Interviewer: The target is a helix-turn-helix protein from Leucobacter luti: MRTFGDNVRAQRMQRGLSQQVISADLHMDQSFFASIERGKRNLTFKTAQKIADGLDVDLLTLLTLAPELPNDKNKEGSPT

The starting antibody Fv, with heavy (HC) and light (LC) chains each numbered sequentially, is: VH: EVKLQESGPSLVKPSQTLSLTCSVTGDSVTTGYWSWIRQFPGNRLEYMGFVSPRELTIYNPSLKSRISITRDTSKNQYYLDLNSVTTEDTAVYYCANIGLGYWGQGTTVTVSS VL: DIELTQSPATLSVTPGNSVSISCRASQSVTNSDGENYLFWYQQKSHESPRLLIKYASTLESGIPSRFSGSGSGTDFTLSINSVETEDLAVYFCQQNLNSPATFGGGTKLEIK

Predicted structure:
């Protein structure tokens, strides 16, 4: 779902992580991870949960229809 | 509030191993990407590497096999070991979580005979 | 590695005037999603770096609006409108698109 991909991107960017770093950490192909963020993959529940665990967020957080970063302009960490 | 605090020796002799500790409060070393960054005389900053929640380490190639970053979850600390130091390793060393904007205050390490 | 080249190395400015600091990357820091992974830091004497600008143009919370960032791809600019004496610092750009993250060599801003 496109909402999941947008939320993954937002959560990753909030943490200052590149697609290269997070995909390596999750033992996931970088191009596959990038396609998930673009909403171009149908995911199994297992893969979606793996990503949620990797970002240390509840899977439900990634499935909501509010793809913006909460308070990211006021509480932002350095992106690296 | 998240705080990072570096500790370790301020003077290290050439050929020895530089060992530093970062103590983290207000967040967990098990869930973040925890880095070491150093600043040489003349202000140049060098990103040294990080340790991930799954213990993936990625190091700056300029440091090759001299660097090791590890963590101790029971103490909520992570560590830098830099082997075989020379005077070129004299710098201010920072622990940081750059993605979240957290920096320690820095600790000055001088490598000298 | 992506090398970042800042210019100039040193700036002197009278308070109230505006300055621009350039950062050029050896290869694009624009991700396939269109975002620029280029960040600006301020470091005052005896302090750790402070994040000013994220993703090339987004002002960090608590940073005065006289700071702004622009650019894309390989060419980026930090602008300080109406410089104040408290802006005396060294300014660094930093990229986080590809590991290792890298920093520019810094630009020292001096106040006349």
């Amino acid at each position: 779902m496109r909402t999941f991909g947008d939320n993954v991107r937002a959560q990753r960017m909030q943490r200052g992580l590149s697609q290269q770093v997070i995909s390596a950490d999750l033992h996931m192909d970088q191009s596959f991870f990038a396609s998930i963020e673009r909403g171009k993959r149908n995911l199994t529940f297992k893969t979606a949960q793996k990503i949620a665990d990797g970002l240390d967020v509840d899977l439900l957080t990634l499935l909501t229809l509010a793809p913006e970063l909460p308070n990211d302009k006021n509480k932002e960490g350095s992106p690296t | 509030e998240v705080k990072l605090q570096e500790s370790g020796p301020s003077l290290v002799k050439p050929s020895q191993t530089l060992s530093l500790t970062c103590s983290v409060t207000g967040d967990s070393v098990t869930t973040g990407y925890w880095s070491w960054i150093r600043q040489f005389p003349g202000n140049r900053l060098e990103y040294m590497g990080f340790v991930s929640p799954r213990e993936l380490t990625i190091y700056n190639p300029s440091l090759k096999s001299r660097i090791s970053i590890t963590r101790d979850t029971s103490k909520n600390q992570y560590y830098l070991d830099l082997n075989s130091v020379t005077t070129e390793d004299t710098a201010v060393y920072y622990c940081a979580n750059i993605g979240l904007g957290y920096w320690g205050q820095g600790t000055t390490v001088t490598v000298s005979s | 590695d992506i090398e970042l080249t800042q210019s100039p190395a040193t700036l002197s400015v009278t308070p109230g005037n505006s300055v621009s600091i350039s950062c050029r990357a050896s290869q694009s820091v624009t991700n396939s999603d269109g975002e620029n992974y280029l960040f600006w830091y301020q470091q005052k004497s005896h302090e750790s770096p402070r994040l000013l600008i994220k993703y090339a143009s987004t002002l960090e919370s608590g940073i005065p609006s006289r700071f702004s960032g622009s650019g894309s791809g390989t060419d980026f600019t930090l602008s300080i409108n109406s410089v104040e004496t408290e802006d005396l610092a060294v300014y660094f750009c930093q990229q986080n698109l590809n590991s290792p993250a890298t920093f520019g060599g810094g630009t020292k801003l001096e106040i006349k």

Every structure and binding outcome here is computed rather than measured.

What does the first step, HC Gly32Asn in CDR-H1, do?

Designer: Computed binding is essentially unchanged, so the baseline stays. Neither glycine nor asparagine makes a steady contact with the target, although the pose shifts.

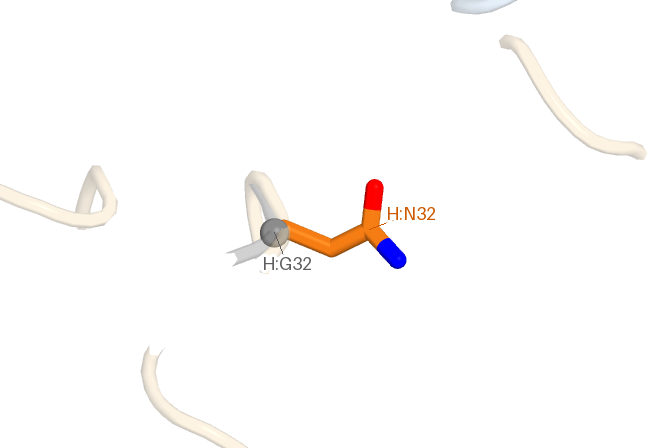
HC Gly32Asn is shown with the old side chain gray and the new one orange; target residues, blue in close-ups, are too distant to appear. In every panel, a dashed line is a polar contact in that particular model; the text goes by what most predictions agree on, which may be fewer bonds.

Interviewer: And HC Gly99Leu, in CDR-H3?

Designer: It is expected to hurt badly and is dropped. The glycine only grazes target Gln14, Arg15 and Gly16, while leucine rests against Gly16 and Leu17. The binder shifts, gaining a hydrogen bond from LC Ser99 to target Gln20 but losing the contact between HC Thr31 and target Asp56. That loss may outweigh the gains.

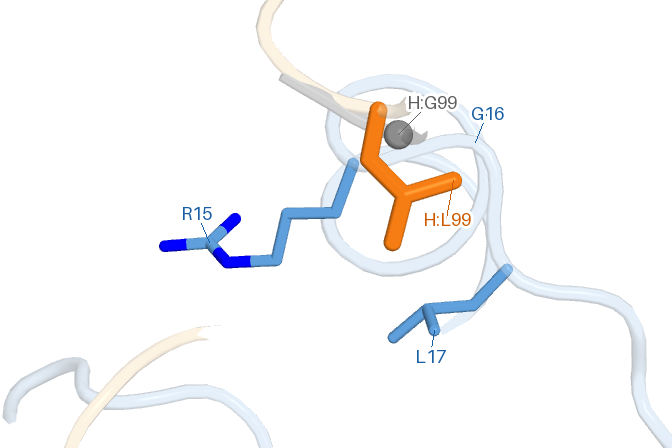
HC Gly99Leu is shown by target Arg15, Gly16 and Leu17, with the old binder laid onto the new pose.

Interviewer: What about HC Leu56Gln in CDR-H2 with LC Tyr55Pro in CDR-L2?

Designer: The pair scores far below the baseline. HC Leu56 normally lies against target Ala24 and Asp25, while LC Tyr55 covers target Met13 and hydrogen-bonds to its backbone. Proline cannot donate such a bond, but there is no reliable pose to inspect, and either edit could be responsible.

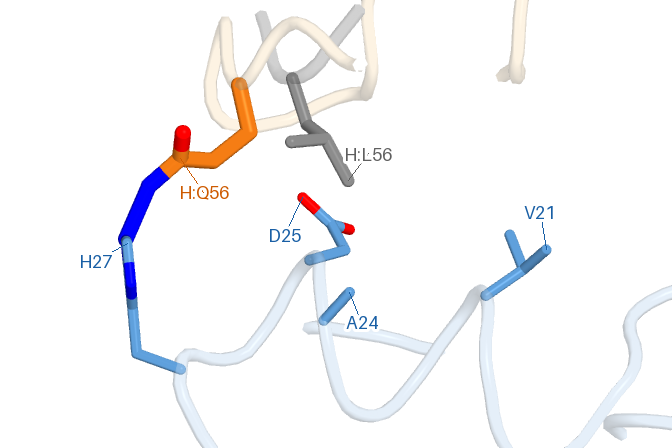
HC Leu56Gln is shown with target Val21, Ala24, Asp25 and His27.

Interviewer: How do LC Phe39Ile in CDR-L1 and LC Asn96Ser in CDR-L3 fare together?

Designer: They score about level with the baseline and are not kept. LC position 39 has no steady contact either way. At LC 96, a hydrogen bond to the target's Gly16 backbone gives way to a faint touch on Ser18. As the pose moves, LC Asp33 trades its salt bridge with target Arg12 for one with Arg38, and CDR-L1 gains hydrogen bonds, so the changes may cancel.

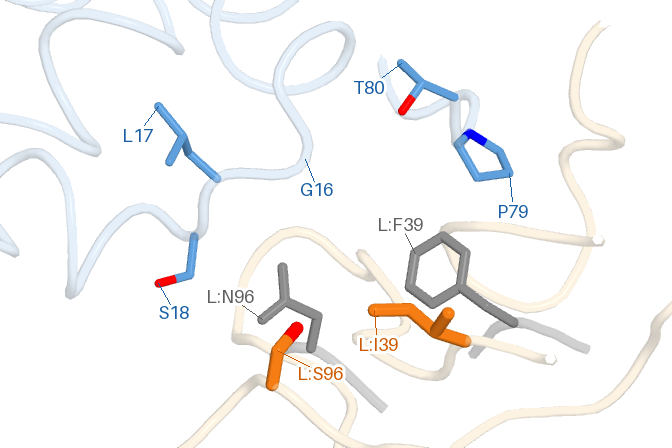
LC Asn96Ser and Phe39Ile appear with target Gly16, Leu17, Ser18, Pro79 and Thr80.

Interviewer: What happens with HC Leu56Glu?

Designer: Computed binding goes down. Glutamate gains a hydrogen bond to target His27 but gives up leucine's contact with Ala24. It also puts a negative charge against target Asp25, which is probably unfavorable.

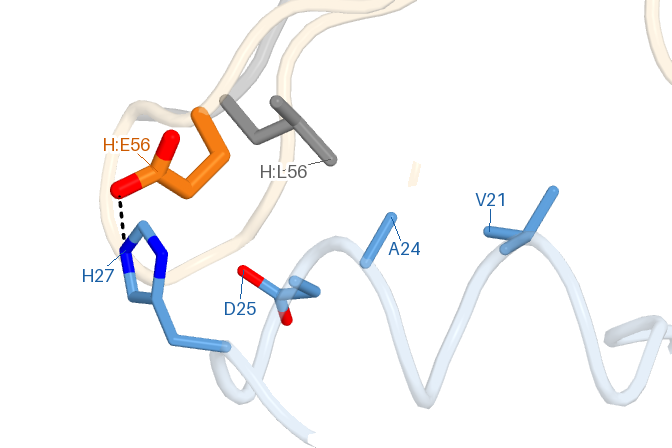
HC Leu56Glu appears beside target Val21, Ala24, Asp25 and His27.

Interviewer: And LC Phe39Ile on its own?

Designer: Predicted affinity holds steady, and the starting design remains the baseline. The residue still makes no lasting contact, yet LC Asp33 again switches from target Arg12 to Arg38, so that rearrangement does not require LC Asn96Ser.

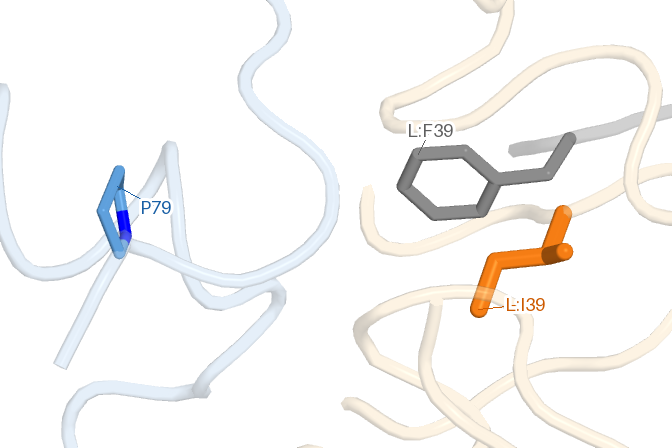
LC Phe39Ile is shown with target Pro79.

Interviewer: What comes of HC Gly99Trp with LC Asn98Leu in CDR-L3?

Designer: This design is predicted to bind more weakly. Tryptophan leans on target Gly16, while LC position 98 only brushes target Gln20 before and after. As with HC Gly99Leu, the pose shifts and HC Thr31 loses target Asp56. That suggests a shared cause, though the two edits are not separated here.

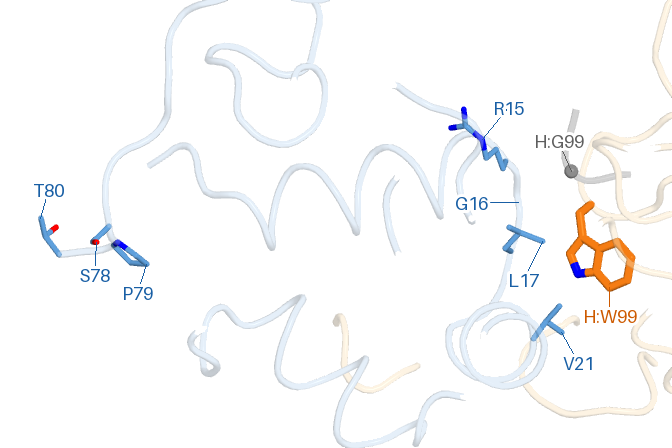
HC Gly99Trp is shown with target residues including Arg15, Gly16, Leu17 and Val21.

Interviewer: The next step combines HC Thr31Arg, HC Gly99Leu, LC Asp33Gln and LC Asn96Thr. How does it fare?

Designer: It is expected to enhance affinity, and all four edits enter the baseline. In CDR-H1, HC Arg31 turns simple packing against target Asp56 into a salt bridge. In CDR-L1, LC Asp33 had salt bridges with target Arg9 and Arg12 but sat near the like-charged Glu37; neutral glutamine hydrogen-bonds to Gln19 instead. In the shifted pose, LC Glu35 picks up target Arg12, though it also approaches Glu37.

HC Leu99 settles on target Gly16, and HC Ile98 now reaches target Leu17. LC Thr96 gives up the bond to the target's Gly16 backbone. No single edit can take the credit, but HC Leu99, expected to hurt on its own, may be tolerated because HC Arg31 keeps hold of target Asp56.

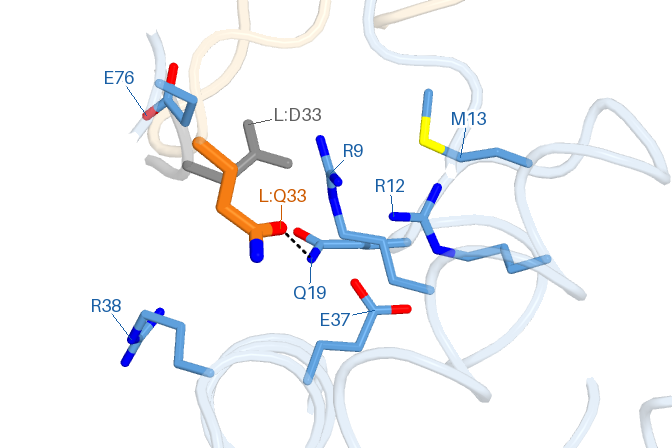
LC Asp33Gln is shown with target residues including Arg9, Arg12, Gln19, Glu37 and Arg38.

Interviewer: What does HC Ser52Arg do in CDR-H2?

Designer: Computed binding drops sharply. Serine hydrogen-bonds to target Asp25, and with arginine no dependable pose emerges. A positive charge near an aspartate sounds attractive, but HC Tyr33 and Arg54 already engage that residue, so a long side chain may not fit.

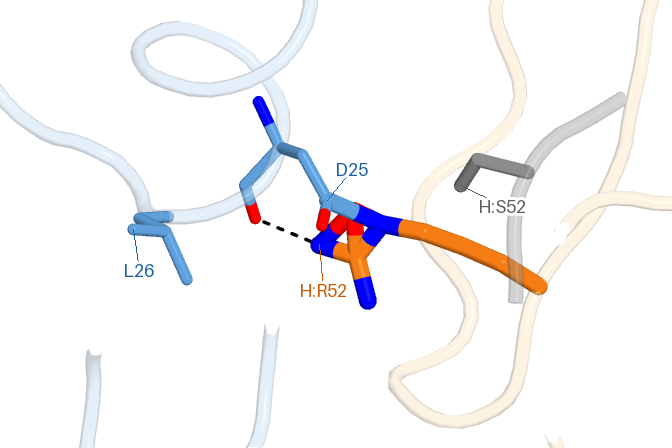
HC Ser52Arg appears with target Asp25 and Leu26.

Interviewer: And HC Phe50Asp in CDR-H2 with LC Gly34Asn in CDR-L1?

Designer: Together they are expected to reduce affinity greatly, and the binder cannot be placed with confidence. HC Phe50 had covered target Val21, whereas LC Gly34 had no steady contact. Putting a charge against a hydrophobic valine is a plausible cause, although losing the flexible glycine could also matter.

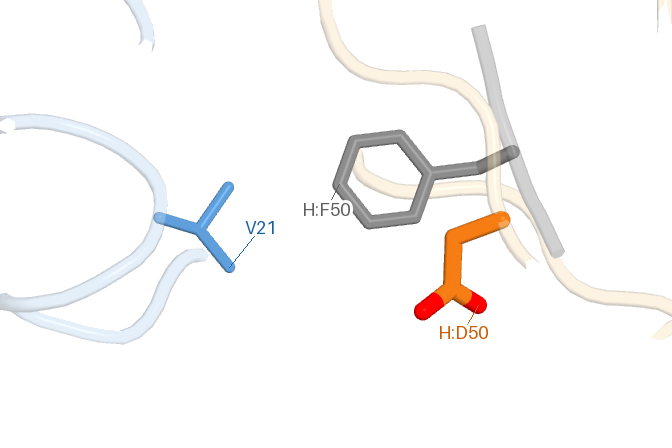
HC Phe50Asp is shown beside target Val21.

Interviewer: How about LC Tyr55Lys?

Designer: It scores far below the baseline, with no trustworthy pose. Tyrosine offers target Met13 both a broad ring to lie against and a hydrogen bond to its backbone. A flexible, charged lysine probably cannot reproduce that pairing.

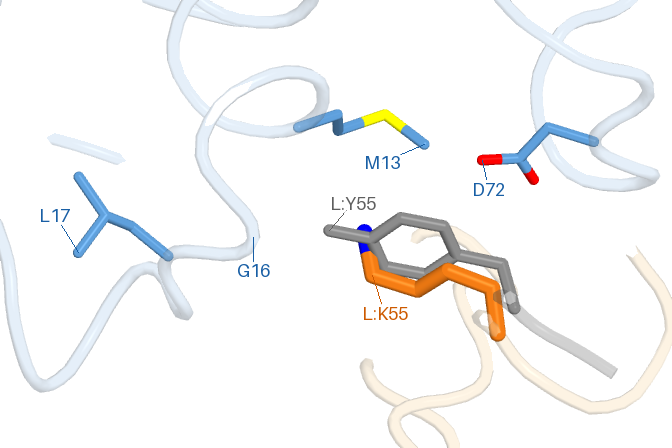
LC Tyr55Lys appears with target Met13, Gly16, Leu17 and Asp72.

Interviewer: What does HC Gly32Asn do on this baseline?

Designer: It makes no appreciable difference to predicted binding and is left out. Neither residue holds a contact with the target.

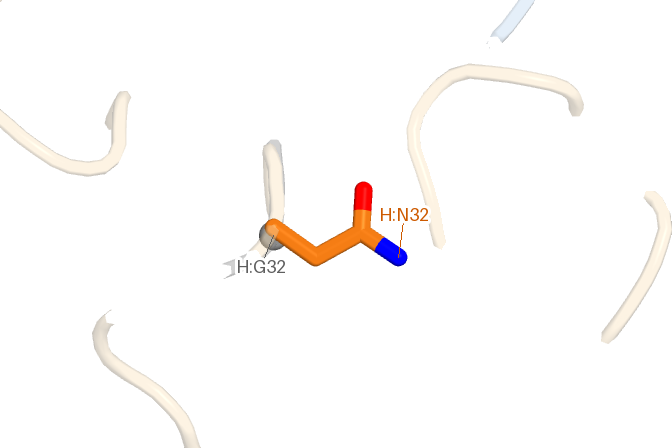
HC Gly32Asn is shown with no target residue near enough to draw.

Interviewer: And HC Gly101Asp, in CDR-H3?

Designer: That design is predicted to bind more tightly and becomes the baseline. Neither residue contacts the target steadily, so the contacts do not explain the gain. An effect on loop shape or overall charge is possible, but speculative.

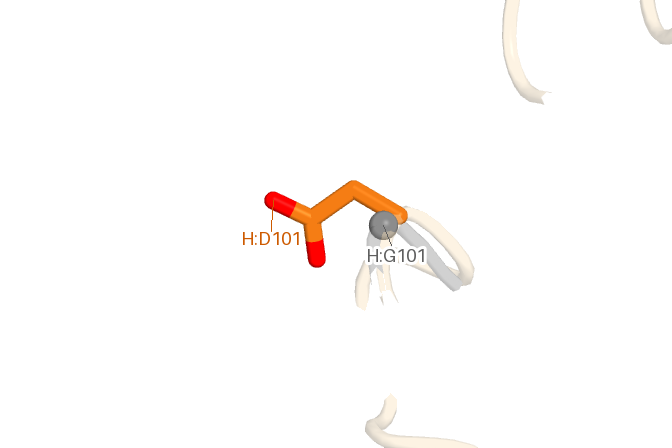
HC Gly101Asp is shown with no target residue near enough to draw.

Interviewer: With that in place, how does HC Gly32Asn fare?

Designer: It again scores about the same and is not kept. The position still has no steady partner on the target.

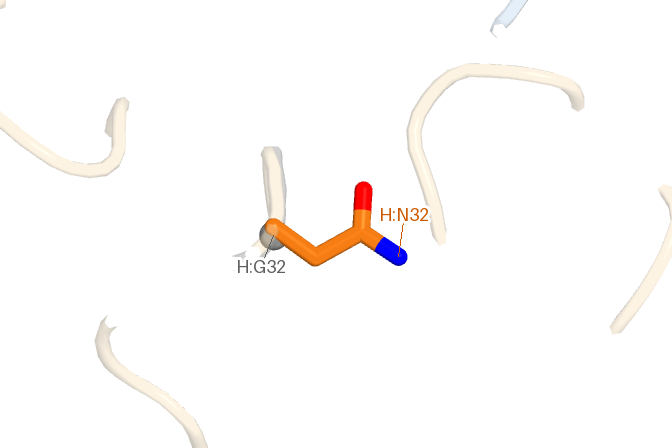
HC Gly32Asn appears without any target residue in drawing range.

Interviewer: What about HC Tyr33Trp, HC Phe50His, LC Gly34Asn and LC Tyr55Thr together?

Designer: The set is expected to hurt severely. In CDR-H1, HC Tyr33 lies across target Leu17, Val21 and Asp25 and hydrogen-bonds to Asp25. Tryptophan touches Leu17 and Ile22 but lacks the hydroxyl and loses that bond. HC His50 still meets target Val21, LC Asn34 makes no steady contact, and the short LC Thr55 hardly reaches target Met13. The shifted pose also separates HC Arg54 from target Leu26. Several contacts erode at once, so the blame cannot be assigned.

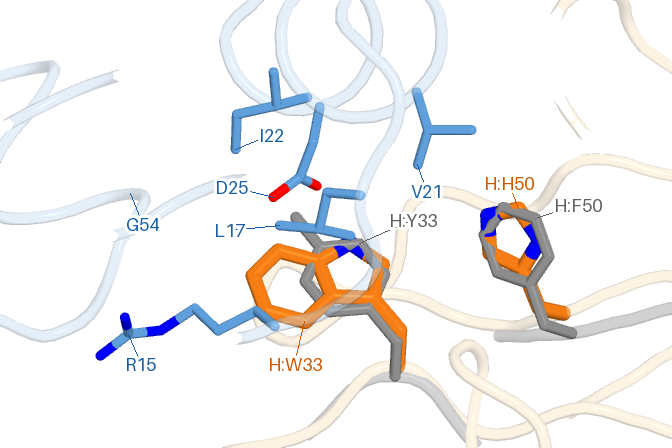
HC Tyr33Trp and Phe50His appear with target residues including Leu17, Val21, Ile22 and Asp25.

Interviewer: How does HC Ser52Ala do with LC Tyr37His, in CDR-L1?

Designer: Computed binding falls a long way. HC Ala52 still touches target Asp25 but has no hydroxyl to bond with it. LC His37 stays against target Ser18 but loses tyrosine's hydrogen bond to Arg12. A new backbone hydrogen bond from HC Arg54 to target Asp25 apparently does not compensate.

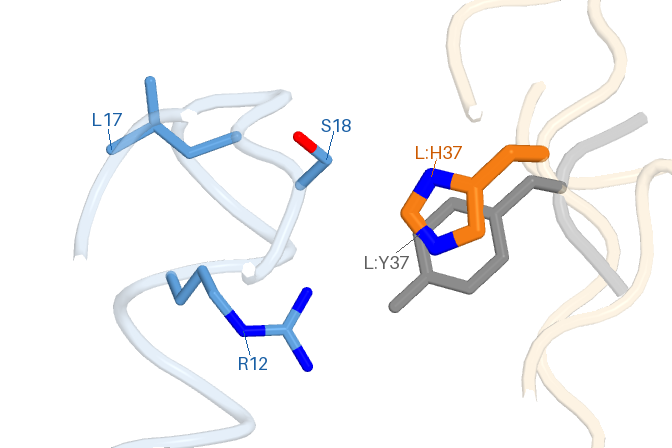
LC Tyr37His is shown with target Arg12, Leu17 and Ser18.

Interviewer: And HC Ile98Asn, in CDR-H3?

Designer: It is expected to reduce affinity. Isoleucine sits against target Leu17, while asparagine instead hydrogen-bonds to the backbone of Arg15 and Gly16. Polar groups must shed water to form such bonds, so the hydrophobic contact is probably worth more here.

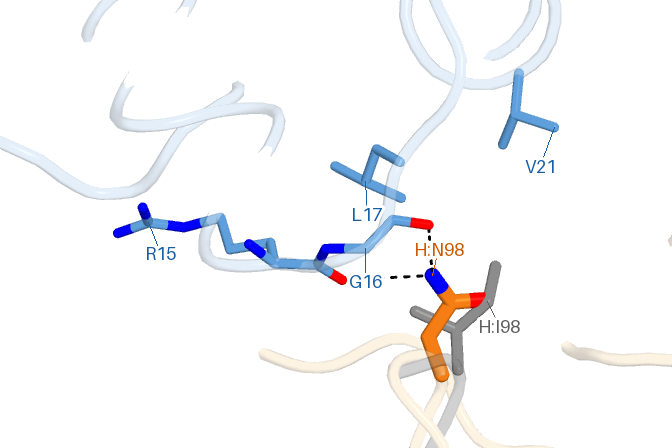
HC Ile98Asn appears with target Arg15, Gly16, Leu17 and Val21.

Interviewer: What happens with HC Leu99Lys and LC Tyr37Asn?

Designer: Computed binding goes up, and both edits are kept. Where leucine touched only target Gly16, lysine stretches along Arg15 and Gly16 and hydrogen-bonds to the Gln14 backbone. A target helix ends there, and its exposed carbonyls may suit a positive side chain. Elsewhere, LC Ser99 gains a hydrogen bond to target Gln20, and LC Glu35 loses packing against target Arg9.

LC Asn37 only skims target Ser18 and loses the bond to Arg12. That bond is therefore dispensable in this setting, which hints that HC Ser52Ala drove the earlier drop, though neither pair is separated.

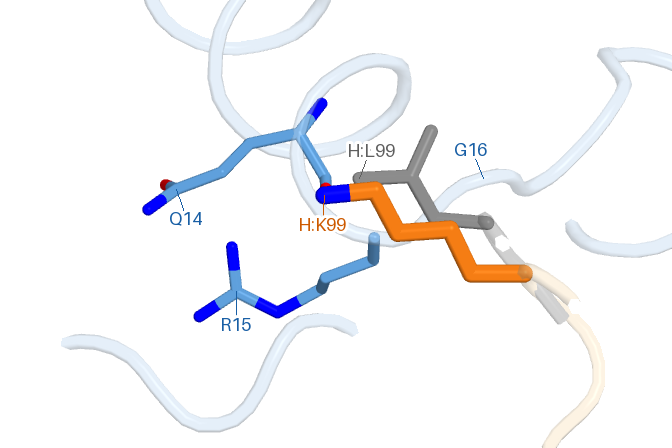
HC Leu99Lys is shown with target Gln14, Arg15 and Gly16.

Interviewer: Which design is the best overall?

Designer: This latest baseline, which is predicted to bind far more tightly than the start. It carries HC Thr31Arg, Gly99Lys and Gly101Asp, with LC Asp33Gln, Tyr37Asn and Asn96Thr.

Its sequence is: VH: EVKLQESGPSLVKPSQTLSLTCSVTGDSVTRGYWSWIRQFPGNRLEYMGFVSPRELTIYNPSLKSRISITRDTSKNQYYLDLNSVTTEDTAVYYCANIKLDYWGQGTTVTVSS VL: DIELTQSPATLSVTPGNSVSISCRASQSVTNSQGENNLFWYQQKSHESPRLLIKYASTLESGIPSRFSGSGSGTDFTLSINSVETEDLAVYFCQQTLNSPATFGGGTKLEIK

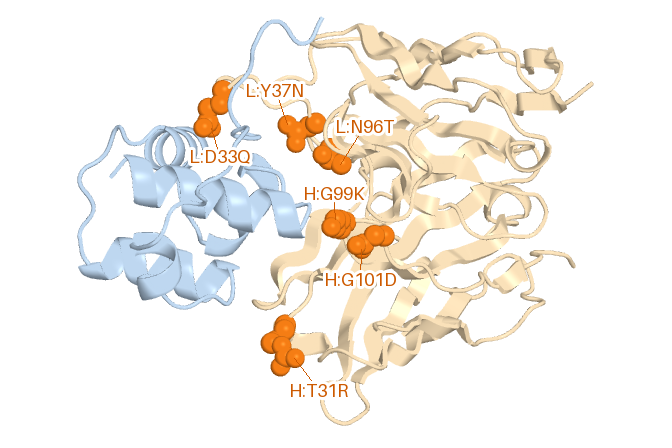
The final complex shows the target in pale blue and the binder in pale orange, with side chains that differ from the start as orange spheres.

Interviewer: So what does this target want from a binder?

Designer: The predictions favor hydrophobic cover for target Leu17, Val21 and Ala24, supplied by aromatic HC Tyr33 and Phe50 and aliphatic HC Ile98 and Leu56. Next to that patch, they favor surrounding target Asp25 with the hydroxyls of HC Tyr33 and the small Ser52, plus the positive charge of HC Arg54. At target Met13, they favor keeping the ring and hydroxyl of LC Tyr55.

Around this core, the best design pairs HC Arg31 with target Asp56, HC Lys99 with the target's Gln14 backbone, LC Glu35 with target Arg9 and Arg12, and neutral LC Gln33 with target Gln19. The edits among these are supported only in combination. HC Asp101 is favored as a single edit, despite having no steady contact.

The predictions argue against an acid at HC 56, arginine at HC 52, lysine at LC 55, and trading the packing of HC Ile98 for hydrogen bonds. They also suggest caution with larger residues at HC 99 when the contact with target Asp56 is lost as a result.